Side-chain replacements in an antibody Fv against TfoX

A histidine near the very end of the target reaches in between the antibody's heavy and light chains and touches both. It belongs to competence protein TfoX from Anaerolineales, and it sits in a loop with a phenylalanine on either side. Nearby helices and loops complete the site.

Here is the target: MAFLCSNMADSEPNSLLELGPKSTVWLADIGIQTHRELEEMGIVPAYCLLKAQGYPVSLNLLYALYGALHGIPWNKVPPEVKEQLQAEVEGFHFG

And here is the starting Fv: VH: QVQLQQSGAELVRPGTSVKISCKASGYTFSLPYAGWVKQRPGHGLEWIGDIFPNKGKTNYNEKFKGKATLTADTSSSTAYMQLSSLTSEDSAVYFCATVAKKDRYWGQGTTLTVSS VL: DIQMTQSSSSFSVSLGDRTTITCKASEDINNKLAWFQQKPGNAPRLLISGTSLLQTGVPSRFSGSGSGKDYTLSITSLQTEDVATYYCQQFYTLPLTFGGGTKLEIK

Modelled complex:
């Protein structure tokens, strides 16, 4: 079930179900079920949290997280954005 | 706004144990990560280890295995570090840290003094 | 473990000047290098990660560079609020390790 404006049960812009059933479960495991929660965590930290805990993530998931927040399919993410996201992952550190 | 609140300063005797807490607030989700750092006056910073509370996964600096035990309680959004068999070398300020969105958030530090 | 060396423990710089702080790793760390700022009585603050990625809210007068074993934090147009101790940290392999710190003072 996807949410719009935090309380709406709909698959539109705030739907994490567009990420696929496995990714939705993985995000829920780390406490992310809505667009607001993903936005608060951040795309790169969410991806890195999953990766650090052994989930079988891929770069396509990274792009899909961006797409979920921006209302575009992962394969329509601009190349310069893909490069920026990859650089942020490579430089990401938990502290 | 995200905040990490650590438990207060401790004055303890050698050979005892202490448990330092690090409670997160200002999230809509529970604490996703806690890293722990030791700082002795004039000695810089040492990484102790970290924990990912949702599955309880931990990583320890070998120097602190047997000294530090990292745990977490997701329902209270709190991470814990227990330090055992305390000696004067454990006297330090201990910090917890986490990550969200645009920033890294640090606790205020917990001063531990081990004195006979 | 990877040793991180900051050769200068402290130095003084004039307001408005450019300064650099260096950090050397005992082995190649593939740009997995972070810089922290710590003021007395405070927790460390992450300034730069991944060698050169400036963190949110950090002034653009801070920059980082380097590769392999050798890394540099640069501060242009030094301000009074930049008085602090600066630590490098490698995050290439566990355990994470810090440099010994470089204290920056204003003349």
């Amino acid at each position: 079930m996807a949410f719009l404006c935090s309380n709406m049960a709909d698959s539109e812009p705030n739907s994490l179900l567009e990420l696929g059933p496995k990714s939705t479960v993985w995000l829920a495991d780390i406490g992310i079920q809505t667009h607001r929660e993903l936005e608060e965590m951040g795309i790169v930290p969410a991806y890195c949290l999953l990766k650090a805990q052994g989930y079988p993530v891929s770069l396509n998931l990274l792009y899909a997280l961006y797409g979920a927040l921006h209302g575009i399919p992962w394969n329509k993410v601009p190349p310069e954005v893909k490069e920026q996201l990859q650089a942020e992952v490579e430089g990401f550190h938990f502290g | 706004q995200v905040q990490l609140q650590q438990s207060g300063a401790e004055l303890v005797r050698p050979g005892t144990s202490v448990k330092i807490s690090c409670k997160a607030s200002g999230y809509t989700f529970s604490l996703p990560y806690a890293g722990w750092v030791k700082q002795r006056p004039g000695h810089g910073l040492e990484w102790i280890g970290d924990i990912f509370p949702n599955k309880g996964k931990t990583n320890y600096n070998e120097k602190f295995k047997g000294k530090a035990t990292l745990t977490a309680d997701t329902s209270s959004s709190t991470a814990y570090m227990q330090l055992s068999s305390l000696t004067s070398e454990d006297s330090a300020v201990y910090f917890c840290a986490t990550v969200a969105k645009k920033d890294r958030y640090w606790g205020q530090g917990t001063t531990l003094t081990v004195s006979s | 473990d990877i040793q991180m060396t900051q050769s200068s423990s402290s130095f003084s710089v004039s307001l408005g000047d450019r300064t650099t702080i260096t950090c050397k790793a005992s082995e190649d760390i593939n740009n997995k290098l972070a810089w922290f700022q710590q003021k007395p009585g405070n927790a460390p603050r992450l300034l730069i990660s991944g060698t050169s990625l400036l963190q949110t809210g950090v002034p653009s007068r801070f920059s980082g560079s380097g590769s392999g074993k050798d890394y540099t934090l640069s501060i242009t147009s030094l301000q009074t609020e930049d008085v602090a101790t600066y630590y490098c940290q490698q995050f290439y392999t566990l355990p994470l390790t810090f440099g010994g710190g470089t204290k920056l003072e204003i003349k």

Every structure and every effect on binding that we discuss is computed, and none has been tested by experiment. HC and LC mark the antibody's heavy and light chains, numbered sequentially along each chain. We compare each candidate with the parent sequence, meaning the best design so far.

Candidate 1. We assess HC K55->P, in CDR-H2, and the binder is predicted to underperform the parent sequence. The lysine lies against target Y55 and hydrogen-bonds to it, while proline only grazes target Q53. Proline has neither the reach nor the hydrogen-bond donor, which probably explains the loss. We keep lysine.

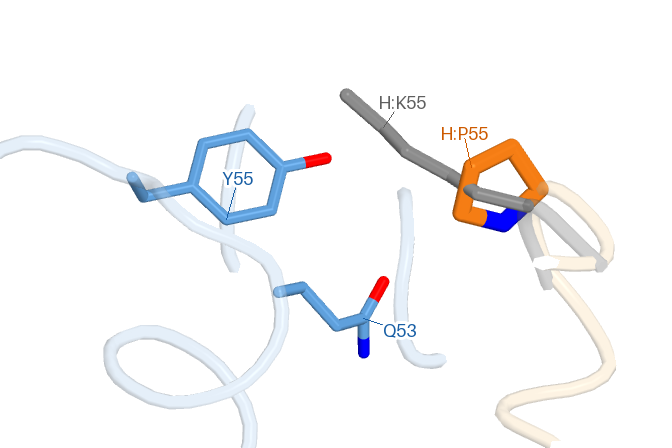
HC K55->P beside target Q53 and Y55, with the old side chain in gray, the new one in orange and target residues in blue. Throughout, dashed lines are the polar contacts of just the one model drawn; the text follows the consensus of the predictions, so the two can differ.

Candidate 2. Per the model, binding after HC F29->Y, in CDR-H1, moves neither up nor down appreciably. Both rings rest on target E37, E40 and M41, and tyrosine trades target G31 for I32. Elsewhere, HC R104 and LC A34 settle against target H93. The added hydroxyl finds no hydrogen-bond partner on the target, and phenylalanine stays.

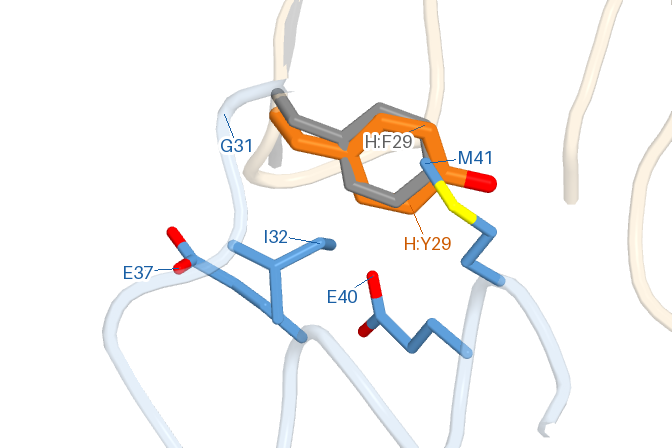
HC F29->Y with target G31, I32, E37, E40 and M41.

Candidate 3. Once HC Y33->G is made in CDR-H1, the binder is expected to grip the target more loosely than the parent sequence does. Tyrosine packs against target F94, which glycine hardly reaches. The pose shifts, bringing HC W47 and HC D50 onto the target's tail but costing contacts with target E40, L49 and Q53. The ring seems to help seat the whole interface, and we retain it.

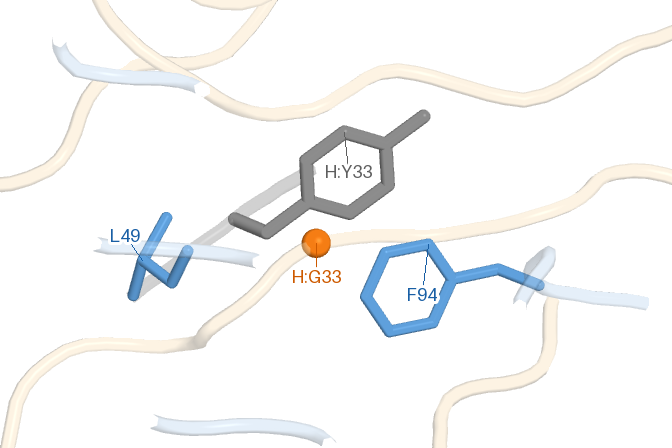
HC Y33->G with target L49 and F94.

Candidate 4. Carrying HC Y33->L, the modeled complex appears far less stable than that of the parent sequence. Leucine still touches target F94, but HC V99 no longer does, and new LC contacts with target G91 and F92 do not compensate. Hydrophobicity alone is apparently insufficient here, perhaps because a branched side chain fits poorly where a flat ring sits. Tyrosine stays.

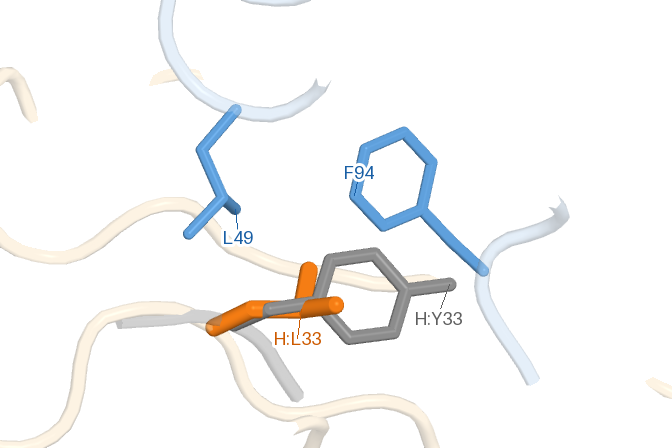
HC Y33->L beside target L49 and F94.

Candidate 5. Our model suggests that HC Y33->R greatly hinders recognition of the target. Yet arginine keeps the packing on target F94 and adds hydrogen bonds to the backbone of target F94 and G95, so the contacts do not explain the result. One possibility is the cost of partly burying a charge among hydrophobic groups. The parent sequence stands.

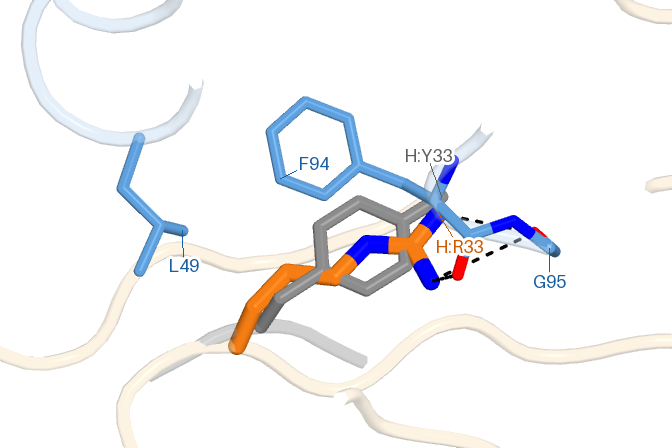
HC Y33->R with target L49, F94 and G95.

Candidate 6. The predicted consequence of HC K101->A, in CDR-H3, is roughly preserved binding. Alanine gives up the packing against target E40 but keeps the backbone-to-backbone hydrogen bonds with target E40 and M41, while LC A34 picks up target H93. The main chain seems to do the work at this position. With no clear gain, lysine remains.

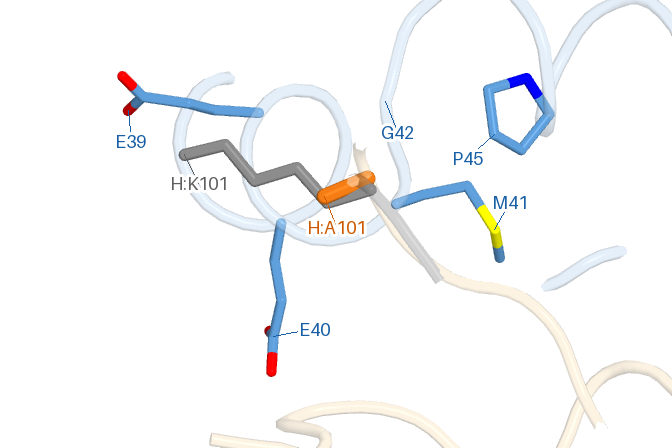
HC K101->A with target E39, E40, M41, G42 and P45.

Candidate 7. We assess HC Y33->K, and the binder is predicted to fall far short of the parent sequence. The complex cannot be placed reliably, so we cannot say what becomes of the contact with target F94. The result resembles that for arginine, suggesting that a long, charged side chain is unwelcome here. We keep tyrosine.

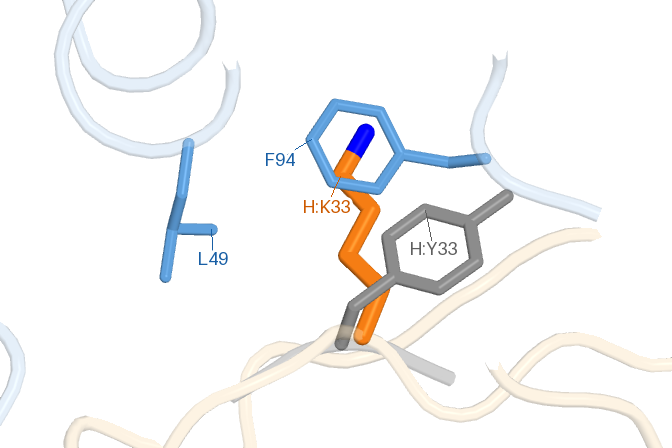
HC Y33->K with target L49 and F94.

Candidate 8. Per the model, binding after HC F29->M stays about level with the parent sequence. Methionine holds on to target E37 and M41, loses target G31 and E40, and gains target I32. LC L53 also meets target G91. A sizable, mostly nonpolar side chain appears sufficient here, with or without a ring. The parent sequence is unchanged.

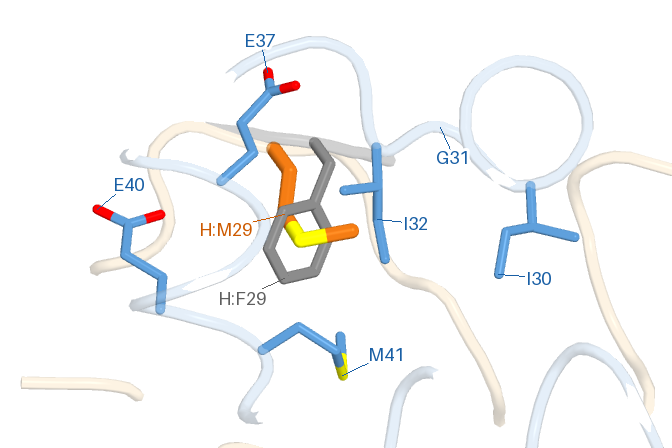
HC F29->M with target G31, I32, E37, E40 and M41.

Candidate 9. Once LC F91->G is made in CDR-L3, the binder is expected to grip the target more tightly than the parent sequence does. Phenylalanine presses on target G91 and H93, whereas glycine only brushes the histidine. But look at the surroundings: LC A34 now meets target H93, HC W47 packs against target G95, and HC Y33 hydrogen-bonds to that glycine's backbone. Removing the ring plausibly lets the target's tail settle between the chains. This becomes the parent sequence.

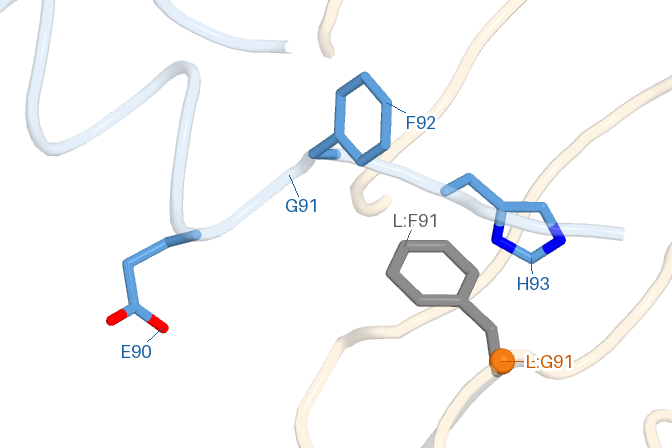
LC F91->G with target E90, G91, F92 and H93.

Candidate 10. Carrying HC Y33->H, the modeled complex appears less stable than that of the new parent sequence. Histidine keeps a ring against target F94 but loses the hydrogen bond to target G95, and HC W47 lets go of that residue too. Added CDR-H3 contacts do not make up the difference. The smaller, more polar ring seems only a partial substitute, so tyrosine stays.

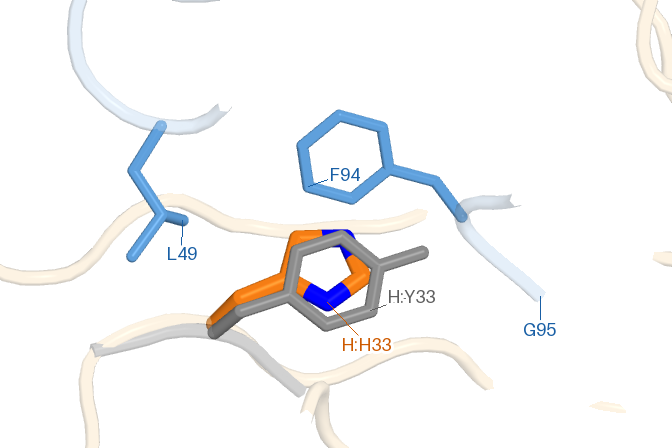
HC Y33->H with target L49, F94 and G95.

Candidate 11. Our model suggests that HC N54->F, in CDR-H2, has little effect on recognition. Asparagine's hydrogen bond to the backbone of target D29 disappears, while packing on target D29 and I30 extends to G31. HC V99 also loses touch with target F94. The broader packing may offset these losses, and we stay with asparagine.

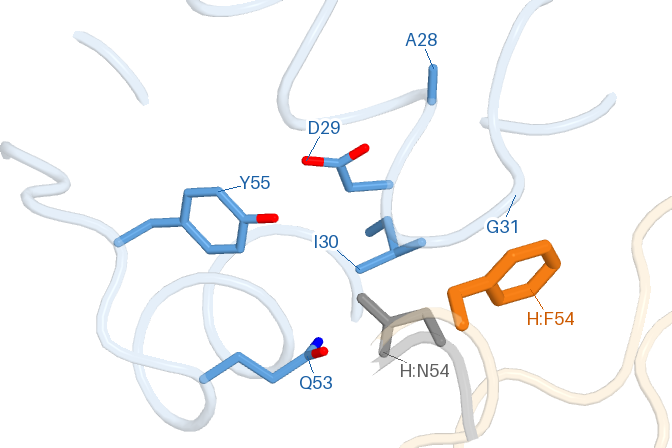
HC N54->F with target D29, I30, G31 and Q53.

Candidate 12. The computed consequence of HC K101->H is essentially preserved binding. Histidine exchanges packing on target E40 for a hydrogen bond to the backbone of target E39, and the main-chain bond to target M41 survives. As with alanine, the identity of the side chain seems to matter little. We do not carry the replacement forward.

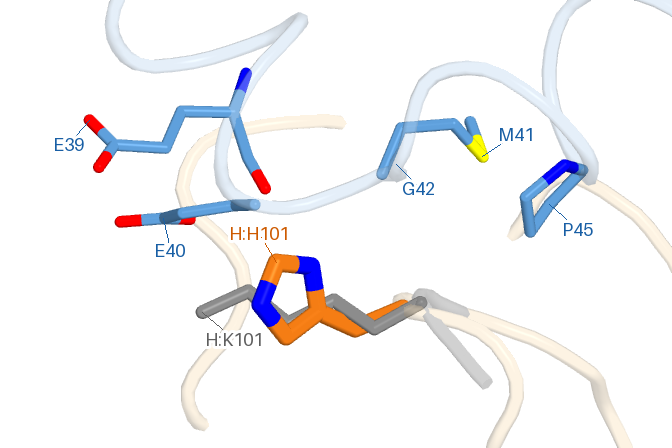
HC K101->H beside target E39, E40 and M41.

Candidate 13. We assess LC A34->M, in CDR-L1, and the binder is predicted to underperform the parent sequence. Either residue touches target H93. With methionine, however, LC S49 loses its hydrogen bond to the backbone of target G91, LC L53 loses its packing there, and HC N54 no longer packs on target D29. Although LC K32 gains packing on target E90, the extra bulk probably nudges the tail out of place. Alanine stays.

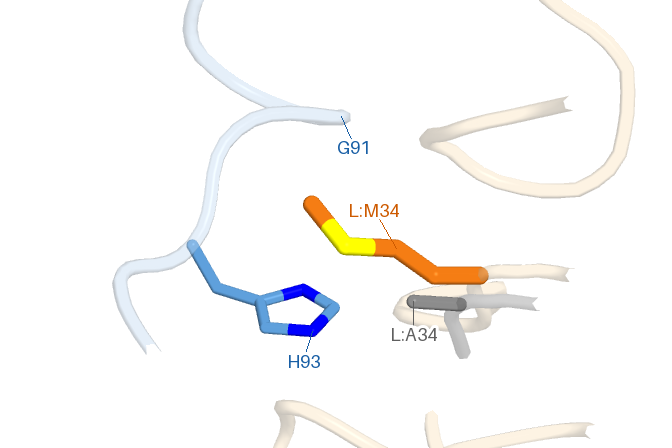
LC A34->M with target G91 and H93.

Candidate 14. Per the model, binding after LC L96->Y, in CDR-L3, moves upward. Both side chains lie against target G95, so the local contacts alone do not explain it. Over in CDR-H3, HC V99 gains target L49, and HC K101 leaves target E40 and M41 to pack on G42 and hydrogen-bond to the backbone of E39. The broad ring may support the end of the target better and adjust its seating. We adopt this as the parent sequence.

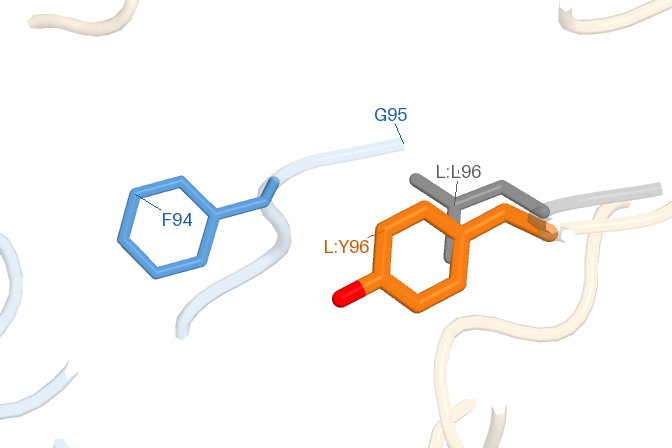
LC L96->Y with target F94 and G95.

Candidate 15. Once LC G91->Q is made, the binder is expected to hold the target more loosely than the parent sequence does. Glutamine packs against target H93 and hydrogen-bonds to it, much more than glycine offers. Meanwhile HC W47, HC F29 and HC N54 lose their packing on target G95, I32 and D29, respectively. As with phenylalanine, filling this space seems to buy a local contact at the expense of the wider fit. We keep glycine.

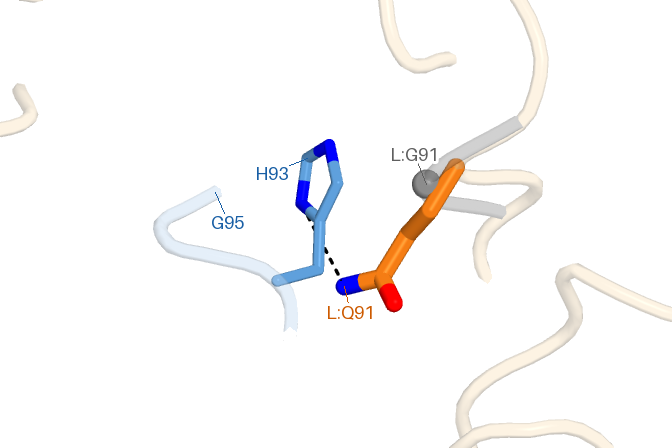
LC G91->Q with target H93 and G95.

Candidate 16. Carrying HC F52->T, in CDR-H2, the modeled complex appears less stable than that of the parent sequence. Phenylalanine spans target L49, A52 and Q53 on a helix and target F94 in the tail. Threonine reaches only Q53, although it adds a hydrogen bond there. Neighboring contacts rearrange, with HC F29 and HC P32 losing some packing. A small polar group apparently cannot replace this hydrophobic bridge, and phenylalanine remains.

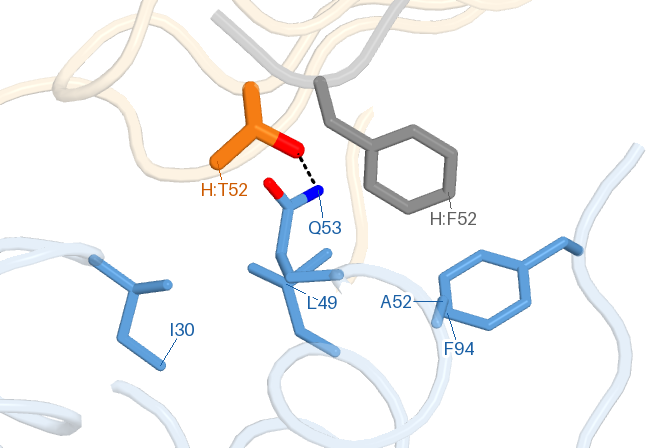
HC F52->T with target L49, A52, Q53 and F94.

Candidate 17. Our model suggests that LC Y96->V hinders recognition of the target. Valine loses tyrosine's contact with target G95 and only skims target F94. The contacts of HC V99 with target L49 and HC K101 with target E39, which arrive with tyrosine, vanish as well. Valine is probably too short to support the tail, so tyrosine stays.

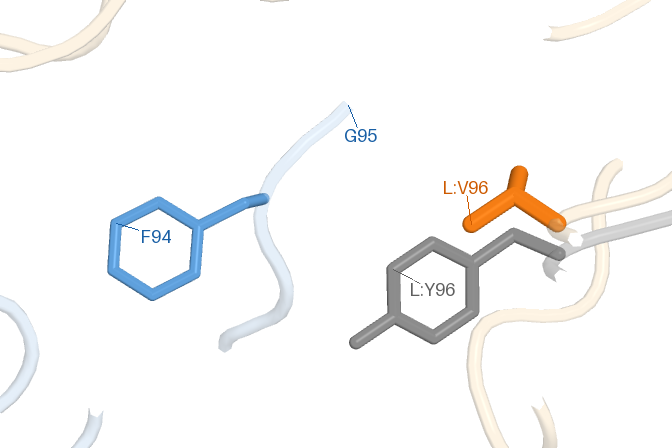
LC Y96->V beside target F94 and G95.

The best design overall is candidate 14, which carries LC F91->G/L96->Y. It is predicted to bind far better than the starting Fv, and its interface is modeled with confidence.

Here is its sequence: VH: QVQLQQSGAELVRPGTSVKISCKASGYTFSLPYAGWVKQRPGHGLEWIGDIFPNKGKTNYNEKFKGKATLTADTSSSTAYMQLSSLTSEDSAVYFCATVAKKDRYWGQGTTLTVSS VL: DIQMTQSSSSFSVSLGDRTTITCKASEDINNKLAWFQQKPGNAPRLLISGTSLLQTGVPSRFSGSGSGKDYTLSITSLQTEDVATYYCQQGYTLPYTFGGGTKLEIK

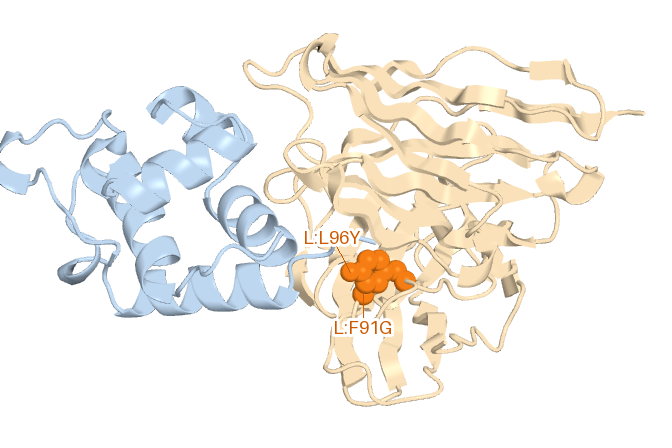
The whole final complex, with the target in pale blue, the binder in pale orange and the replacements LC F91->G/L96->Y as orange spheres.

So what does this target want from a binder? The predictions favor large aromatic rings around target L49 and F94: tyrosine at HC 33 and phenylalanine at HC 52, with HC V99 packing alongside. Around target H93 they favor room, with glycine at LC 91 and alanine at LC 34, while LC Q89 and HC R104 supply hydrogen bonds. At target G95 they favor the broad ring of tyrosine at LC 96, and beside target Y55 they prefer lysine to proline at HC 55.

Other positions look more forgiving. HC 29 accepts phenylalanine, tyrosine or methionine, HC 54 accepts asparagine or phenylalanine, and HC 101 accepts lysine, alanine or histidine. The predictions argue most strongly against leucine or a positive charge at HC 33. They also disfavor shrinking the rings at HC 33, HC 52 and LC 96, and adding bulk beside target H93, even when that bulk brings a new hydrogen bond.